Changing a nanobody against a RelE/ParE family toxin

The target is a RelE/ParE family toxin from a type II toxin-antitoxin system of Acidobacteriota, and the binder is a 118-residue nanobody. All structures and binding effects described here come from computational prediction, not experiment.

Target sequence: MRRLFLLTPEAKSDLEQILLDIAEDSPDTAERLRQEFYEGLQSLGRLPGIGHYHDELLSRKYRFWNFYSYVVAYVWEARPIQVISVVHGARDLAVFFNLRVGQDT

Starting nanobody: QVQLVETGGGLVQPGGSLKLSCAASGSISSFFTVGWYRQAPGKQRELVATMFNNGGTYSEDSVKGRFTISRDNAKNTVYLQMNSLKPEDTAVYYCNALLISGSLDLYWGQGTQVTVSS

A model of the two together, with the target as the first chain:
Amino acid sequence: MRRLFLLTPEAKSDLEQILLDIAEDSPDTAERLRQEFYEGLQSLGRLPGIGHYHDELLSRKYRFWNFYSYVVAYVWEARPIQVISVVHGARDLAVFFNLRVGQDT
Amino acid sequence: QVQLVETGGGLVQPGGSLKLSCAASGSISSFFTVGWYRQAPGKQRELVATMFNNGGTYSEDSVKGRFTISRDNAKNTVYLQMNSLKPEDTAVYYCNALLISGSLDLYWGQGTQVTVSS
Repeated sequence: MRRLFLLTPEAKSDLEQILLDIAEDSPDTAERLRQEFYEGLQSLGRLPGIGHYHDELLSRKYRFWNFYSYVVAYVWEARPIQVISVVHGARDLAVFFNLRVGQDT
Repeated sequence: QVQLVETGGGLVQPGGSLKLSCAASGSISSFFTVGWYRQAPGKQRELVATMFNNGGTYSEDSVKGRFTISRDNAKNTVYLQMNSLKPEDTAVYYCNALLISGSLDLYWGQGTQVTVSS
């Protein structure tokens, strides 16, 4: 069966850490967010163009999709799209993405 | 490839109890979540309870205090203890698991019927 999106190992770890950190304090909140991430990432895979470019962060190979307070970065022309990160928007995104994409090369 | 098989459904009177079991073909400790959904005739499938791999649990408000999700990793089995059953709990109950790997992969069992009737 074709998937609508793939996660890099780092994106997998991002998502797991986010959800488990929330689940330690509120399993109810974590469950709602888990369902919404599942549905949101499926929707992103169906319509990859809804994300936007951030030329100051990464090349136009990548798009960025805002989801609550999180930023999802992905290779938007890949089919299935490849999600490379899920990161809180309050982080230093320039530093974060330089480390993340440099590691992938 | 993961297979989930539910057992333990049946006919029970209002106020009664049932314990559902879901046997997994793989290690349940690898799943990010395991859980139970239900679907009554003519209704959409709805979440009943979830357990995260850290042990945290969620239950829908309509079953909170009456249903308890648990697991036994050694037996690769997830349970739903259902107490104080009401006719509104009548549904097909499905075991569910989420694996976070190269994608988000949901696995479903075939379902087991629970009927609460006087």

Residues are numbered sequentially along each chain, not by an antibody scheme. The site on the target combines a helical face, running from Lys12 to Leu41, with a strand carrying Phe5, Leu6 and Leu7 and the nearby loop residue Arg3. Initially, the nanobody's CDR1 and CDR2 loops lie against the helices, while CDR3 reaches both helices and strand. Each variant is made from the running best and compared with it, beginning with the starting design.

1. Valine in place of Phe32, in CDR1, is predicted to impair binding severely. The phenylalanine rests against the target's Glu16, Leu19 and Leu20, and the variant yields no reliable model of the complex. Valine is also hydrophobic, but is probably too short to cover this leucine patch.

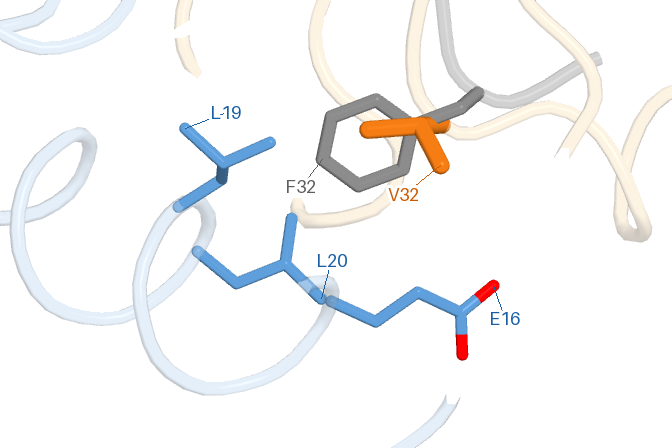
Valine in place of Phe32 near Glu16, Leu19 and Leu20, with the old side chain gray, the new one orange and target residues blue. Dashes in these pictures mark polar contacts in a single prediction; only those that persist from model to model count as bonds in the text.

2. With arginine in place of Tyr58, in CDR2, predicted affinity is far lower. The tyrosine lies across the target's Pro27, Asp28 and Glu31. A positive charge might seem suited to these acids, yet no dependable binding pose emerges, suggesting that charge alone does not satisfy this spot.

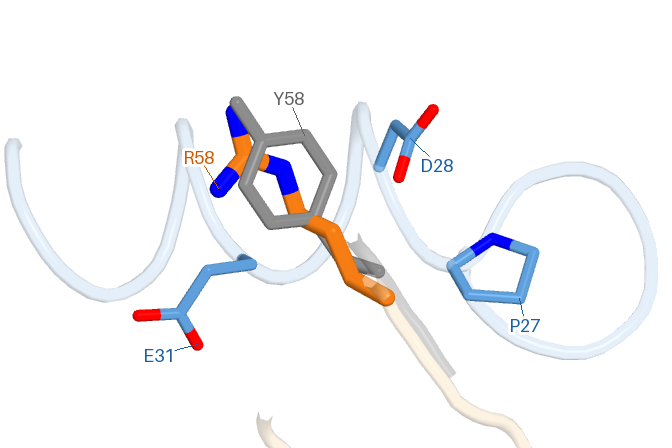
Arginine in place of Tyr58, with the target's Pro27, Asp28 and Glu31.

3. Threonine in place of Ser103, in CDR3, is expected to hurt greatly. The serine touches the target's Arg3 and hydrogen-bonds to the backbone of its Phe5. Threonine keeps a hydroxyl, but its extra methyl may crowd the strand; the variant's placement is too uncertain to tell.

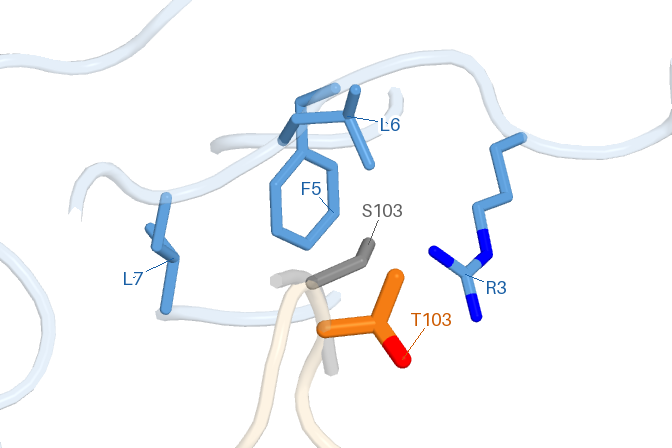
Threonine in place of Ser103, with the target's Arg3, Phe5, Leu6 and Leu7.

4. Asparagine in place of Tyr58, together with arginine in place of Asp105 in CDR3, is expected to reduce affinity sharply. The first removes the ring beside the target's Pro27, and the second puts a positive charge where aspartate forms a salt bridge with the target's Arg3. Repulsion is plausible, but there is no trustworthy pose, and either change could be responsible.

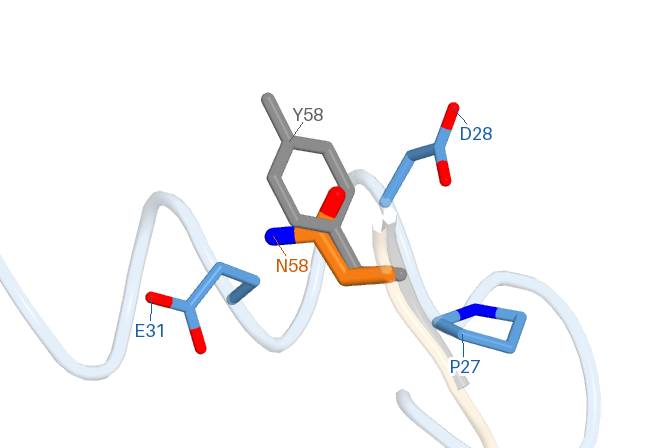
Asparagine in place of Tyr58, overlaid on the earlier pose beside the target's Pro27, Asp28 and Glu31.

5. Lysine in place of Tyr58 is predicted to impair binding greatly. As with arginine, the nanobody cannot be positioned with confidence. A long, flexible, charged side chain appears to be a poor substitute for tyrosine against the target's Pro27, Asp28 and Glu31.

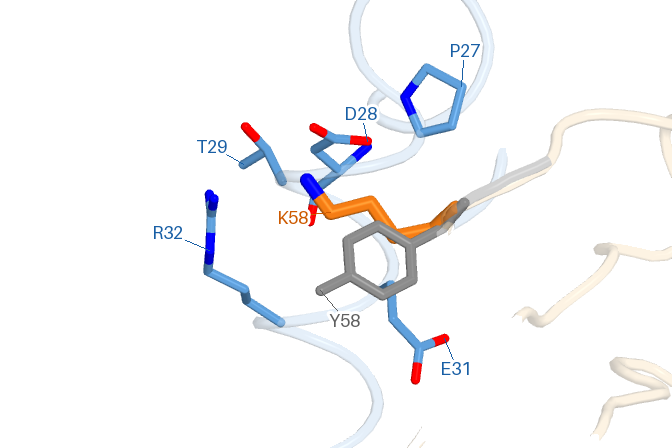
Lysine in place of Tyr58, overlaid on the earlier pose near the target's Pro27, Asp28, Glu31 and Arg32.

6. Tyrosine in place of Asp105 and glutamine in place of Leu106, both in CDR3, are predicted to improve binding. Tyr105 lies against the target's Arg3, replacing the salt bridge, and Gln106 keeps leucine's contact with the target's Tyr38. Nearby, the binder's Leu98 reaches Tyr38, Ile100 reaches Leu15, and the Leu104 backbone hydrogen-bonds to Arg3, although framework Lys64 loses its salt bridge to the target's Asp28. CDR3 seems to settle more snugly, but neither change can be credited alone. The pair is carried forward in the new running best.

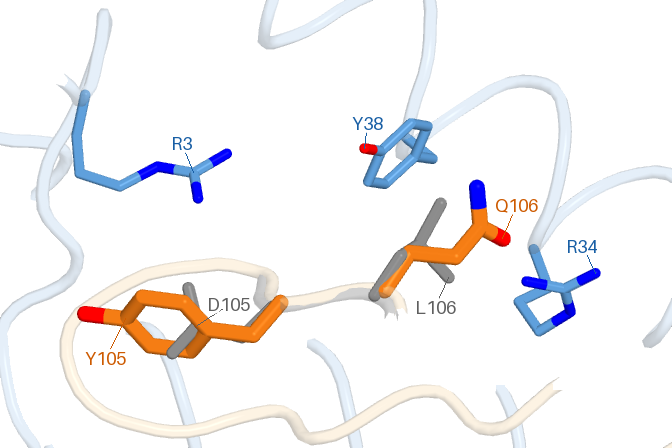
Tyrosine in place of Asp105 and glutamine in place of Leu106, with the target's Arg3, Arg34 and Tyr38.

7. Predicted affinity is much lower with leucine in place of Ile100 and proline in place of Leu104, both in CDR3. Leu100 still touches the target's Lys12 and Glu16 but misses Leu15. Pro104 keeps the target's Phe5 and Leu7 while losing Leu15, Tyr38 and the backbone hydrogen bond to Arg3. The binder's Ser103 also loses its bond to Phe5, and framework Tyr37 loses one it makes to the target's Arg34 in the running best. Proline's rigid ring and missing amide hydrogen could disrupt the loop, though the leucine may contribute too.

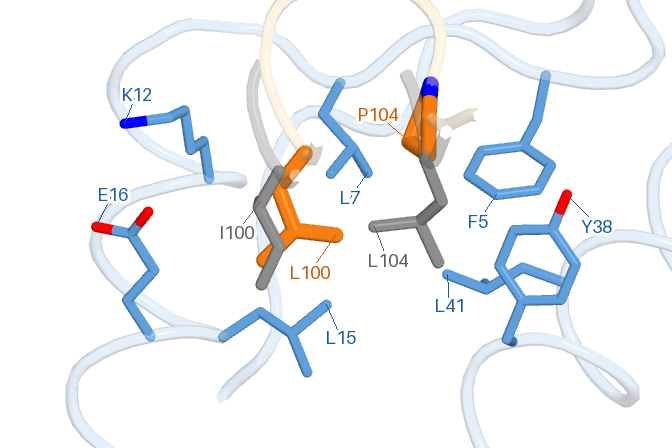
Leucine in place of Ile100 and proline in place of Leu104, with the target's Phe5, Leu7, Lys12, Leu15, Glu16 and Tyr38.

8. Tyrosine in place of Phe52, in CDR2, is expected to hurt badly. The phenylalanine nestles among the target's Ala23, Ala30 and Glu31, and the variant has no credible pose. This largely nonpolar niche may offer an added hydroxyl neither room nor a partner.

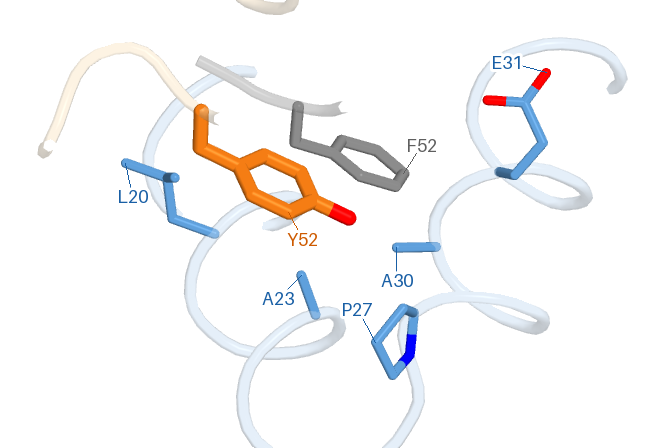
Tyrosine in place of Phe52, with the target's Leu20, Ala23, Pro27, Ala30 and Glu31.

9. Tyrosine in place of Leu98, in CDR3, is expected to reduce affinity greatly. Leucine fits against the target's Arg34 and Tyr38. An aromatic ring could in principle stack with either, but the complex is no longer modelled reliably, perhaps because the ring is too bulky.

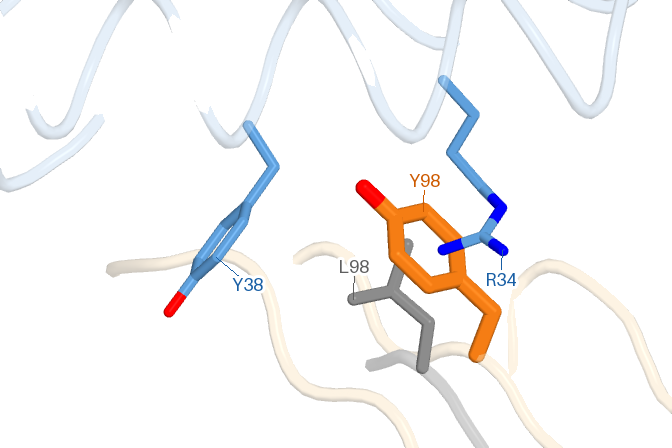
Tyrosine in place of Leu98, with the target's Arg34 and Tyr38.

10. With arginine in place of Tyr58 and valine in place of Ile100, predicted affinity is far lower. In the running best, Tyr58 also hydrogen-bonds to the target's Asp28, while Ile100 touches the target's Lys12, Leu15 and Glu16. No convincing pose remains. Arginine alone has a similar effect in variant 2, so this says little about valine.

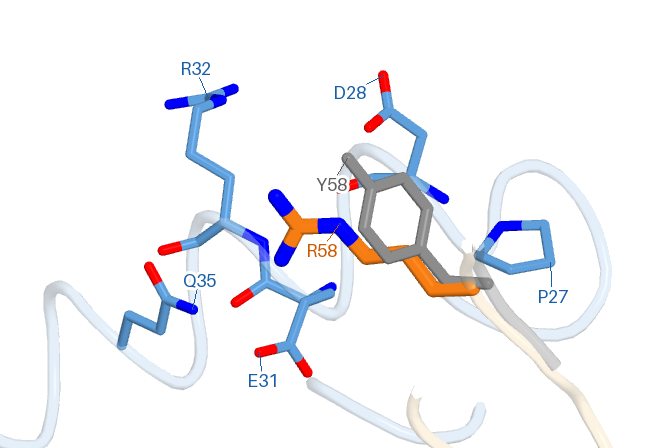
Arginine in place of Tyr58, overlaid on the earlier pose near the target's Pro27, Asp28, Glu31 and Gln35.

11. Phenylalanine in place of Tyr58 is predicted to impair binding. The ring still meets the target's Pro27 and Asp28, but the hydrogen bond to Asp28 and the contact with Glu31 disappear, as does the backbone bond from the binder's Leu104 to Arg3. Since only a hydroxyl is removed, that group probably matters beside these acids.

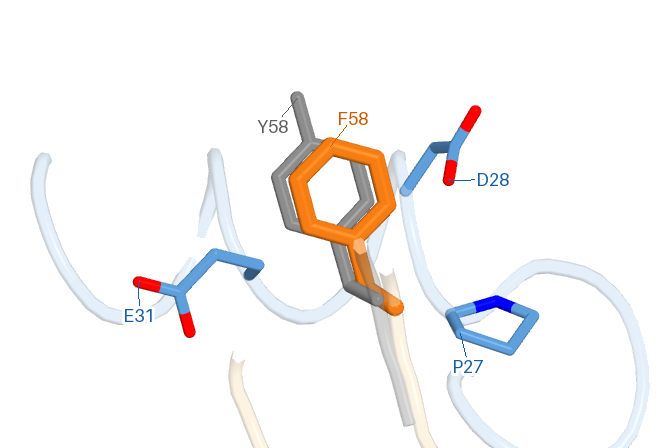
Phenylalanine in place of Tyr58, with the target's Pro27, Asp28 and Glu31.

12. Leucine in place of Ser101, in CDR3, is expected to hurt considerably. Either side chain only grazes the target's Leu7 and Lys12, so direct contacts do not explain the result. However, the binder's Leu98 loses Tyr38, and Ile100 loses Leu15 and Glu16, suggesting a shift in the loop's shape.

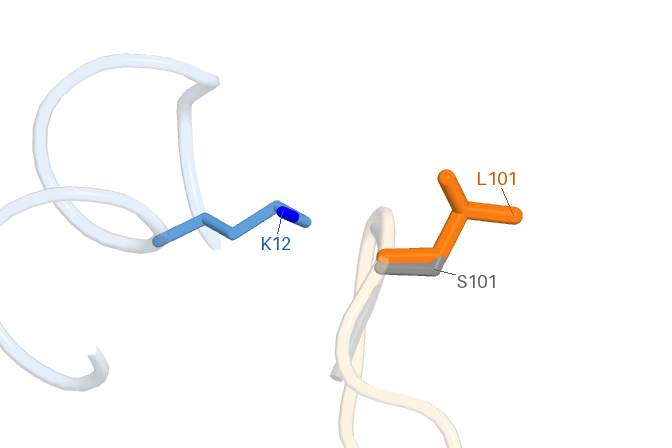
Leucine in place of Ser101, with the target's Lys12.

13. Isoleucine in place of Tyr58 is expected to reduce affinity substantially. It touches the target's Pro27 and Glu31 but loses Asp28 altogether. At the target's Arg3, the binder's Tyr105 gains a hydrogen bond while Leu104 loses its own. Like phenylalanine, isoleucine has no polar group to offer Asp28, which may account for part of the loss.

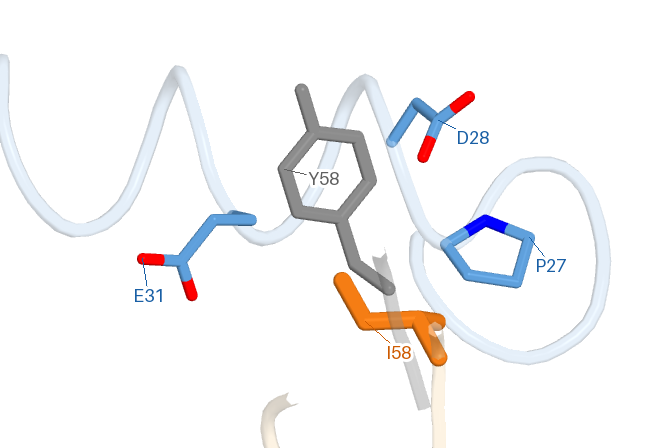
Isoleucine in place of Tyr58, with the target's Pro27, Asp28 and Glu31.

14. Serine in place of Tyr58 is expected to enhance affinity. Though much smaller, it keeps the contacts with the target's Pro27, Asp28 and Glu31, including a hydrogen bond to Asp28. The binder's Phe52 now reaches Leu20, and Lys64 regains its salt bridge with Asp28. A hydroxyl without the ring's bulk may let this region sit closer. Ser58 joins Tyr105 and Gln106 in the running best.

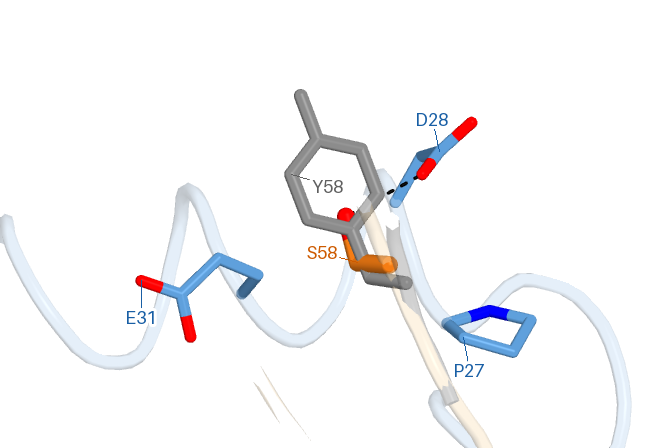
Serine in place of Tyr58, with the target's Pro27, Asp28 and Glu31.

15. Isoleucine in place of Leu98 and serine in place of Gly102, both in CDR3, are predicted to impair binding strongly. Ile98 keeps the target's Arg34 but loses Tyr38. Ser102 preserves glycine's backbone hydrogen bond with the target's Leu7 and adds a bond to Arg3. Elsewhere, the binder's Thr33 and Tyr37 lose Arg34, and Leu47 loses Glu31. Either change might tilt the nanobody away from the helical face.

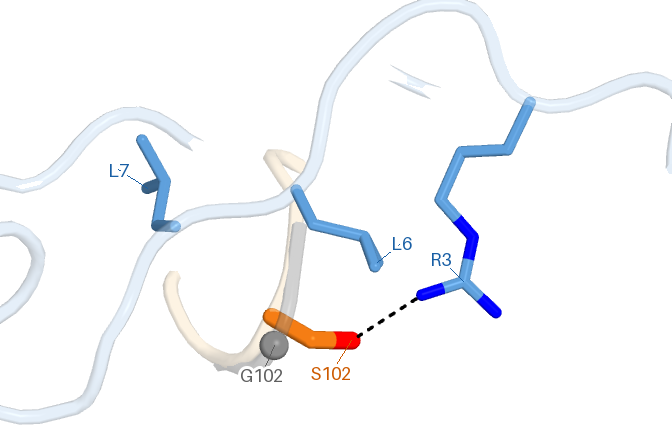
Serine in place of Gly102, with the target's Arg3, Leu6 and Leu7.

16. With lysine in place of Tyr105, predicted affinity is much lower. Tyrosine leans on the target's Arg3, whereas lysine finds no lasting contact, plausibly because like charges repel. The binder's Phe32 picks up Arg34, but Thr33 and Tyr37 let go of it, and Thr50 loses its hydrogen bond to the target's Glu31.

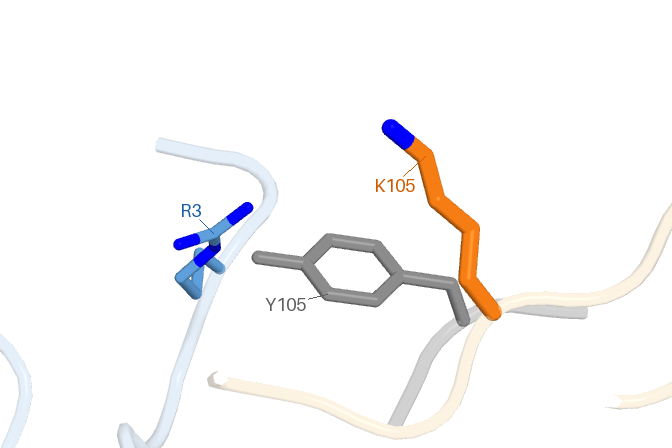
Lysine in place of Tyr105, with the target's Arg3.

17. Aspartate in place of Gly102 and methionine in place of Ser103 are expected to hurt greatly. Asp102 keeps the backbone bond with the target's Leu7, touches Leu6 and forms a salt bridge with Arg3. Met103 touches Arg3 but gives up serine's hydrogen bond to Phe5. Again, the binder's Thr33 and Tyr37 lose Arg34, and Thr50 loses its bond to Glu31. Whichever change is responsible, the local gains seem to come at the expense of the wider interface.

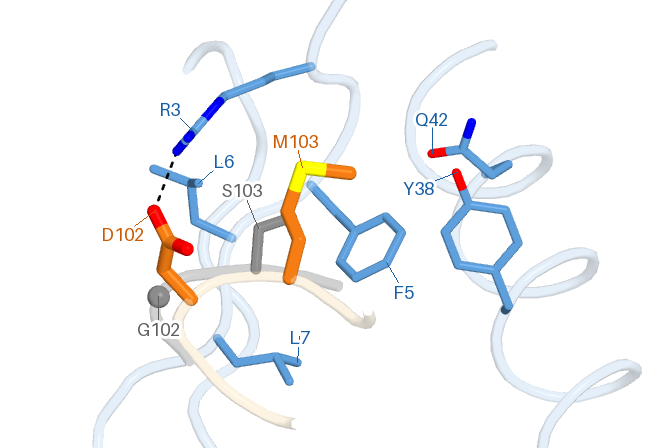
Aspartate in place of Gly102 and methionine in place of Ser103, with the target's Arg3, Phe5, Leu6 and Leu7.

18. Tyrosine in place of Asn54, in CDR2, is expected to reduce affinity sharply. Asparagine sits against the target's Leu20, and the variant cannot be placed with any assurance. The larger ring may not fit, or the loop may need asparagine's backbone flexibility; the contacts leave this open.

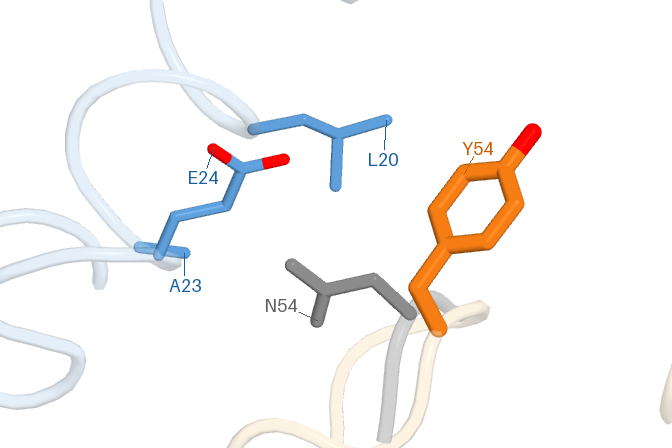
Tyrosine in place of Asn54, overlaid on the earlier pose beside the target's Leu20, Ala23 and Glu24.

The best design overall is variant 14, carrying Ser58, Tyr105 and Gln106. Its predicted affinity is far higher than that of the starting nanobody, and its interface is modelled with moderate confidence.

Final nanobody: QVQLVETGGGLVQPGGSLKLSCAASGSISSFFTVGWYRQAPGKQRELVATMFNNGGTSSEDSVKGRFTISRDNAKNTVYLQMNSLKPEDTAVYYCNALLISGSLYQYWGQGTQVTVSS

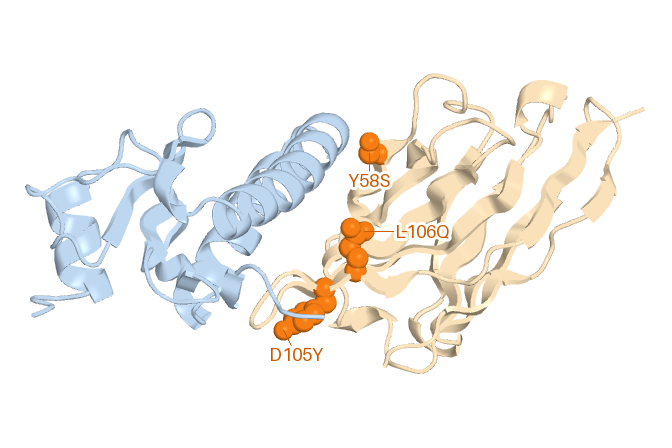
The whole final complex, with the target pale blue, the nanobody pale orange and side chains that differ from the start as orange spheres.

On the helical face, the predictions favor phenylalanine at binder positions 32 and 52, covering the target's Leu19, Leu20, Ala23 and Ala30, with Asn54 retained at the edge. At binder position 58 they favor a small, hydroxyl-bearing side chain that can hydrogen-bond to the target's Asp28. Around it, the binder's Lys64 pairs with Asp28, Thr50 bonds to Glu31, and Tyr37 bonds to Arg34.

In CDR3, they favor keeping the aliphatic Leu98, Ile100 and Leu104 against the surface formed by the target's Phe5, Leu15 and Tyr38, with small Ser101, Gly102 and Ser103 along the strand. The evidence for Ile100, Gly102 and Leu104 comes only from paired changes. Tyr105 against the target's Arg3 and Gln106 against its Tyr38 are favored as a pair.

The predictions argue against positive charge at binder positions 58 and 105, purely nonpolar side chains at 58, a small valine at 32, and added bulk at 52, 54, 98, 101 or 103. They also disfavor new bonds to the target's Arg3 when these come with a loss of contact along the helical face.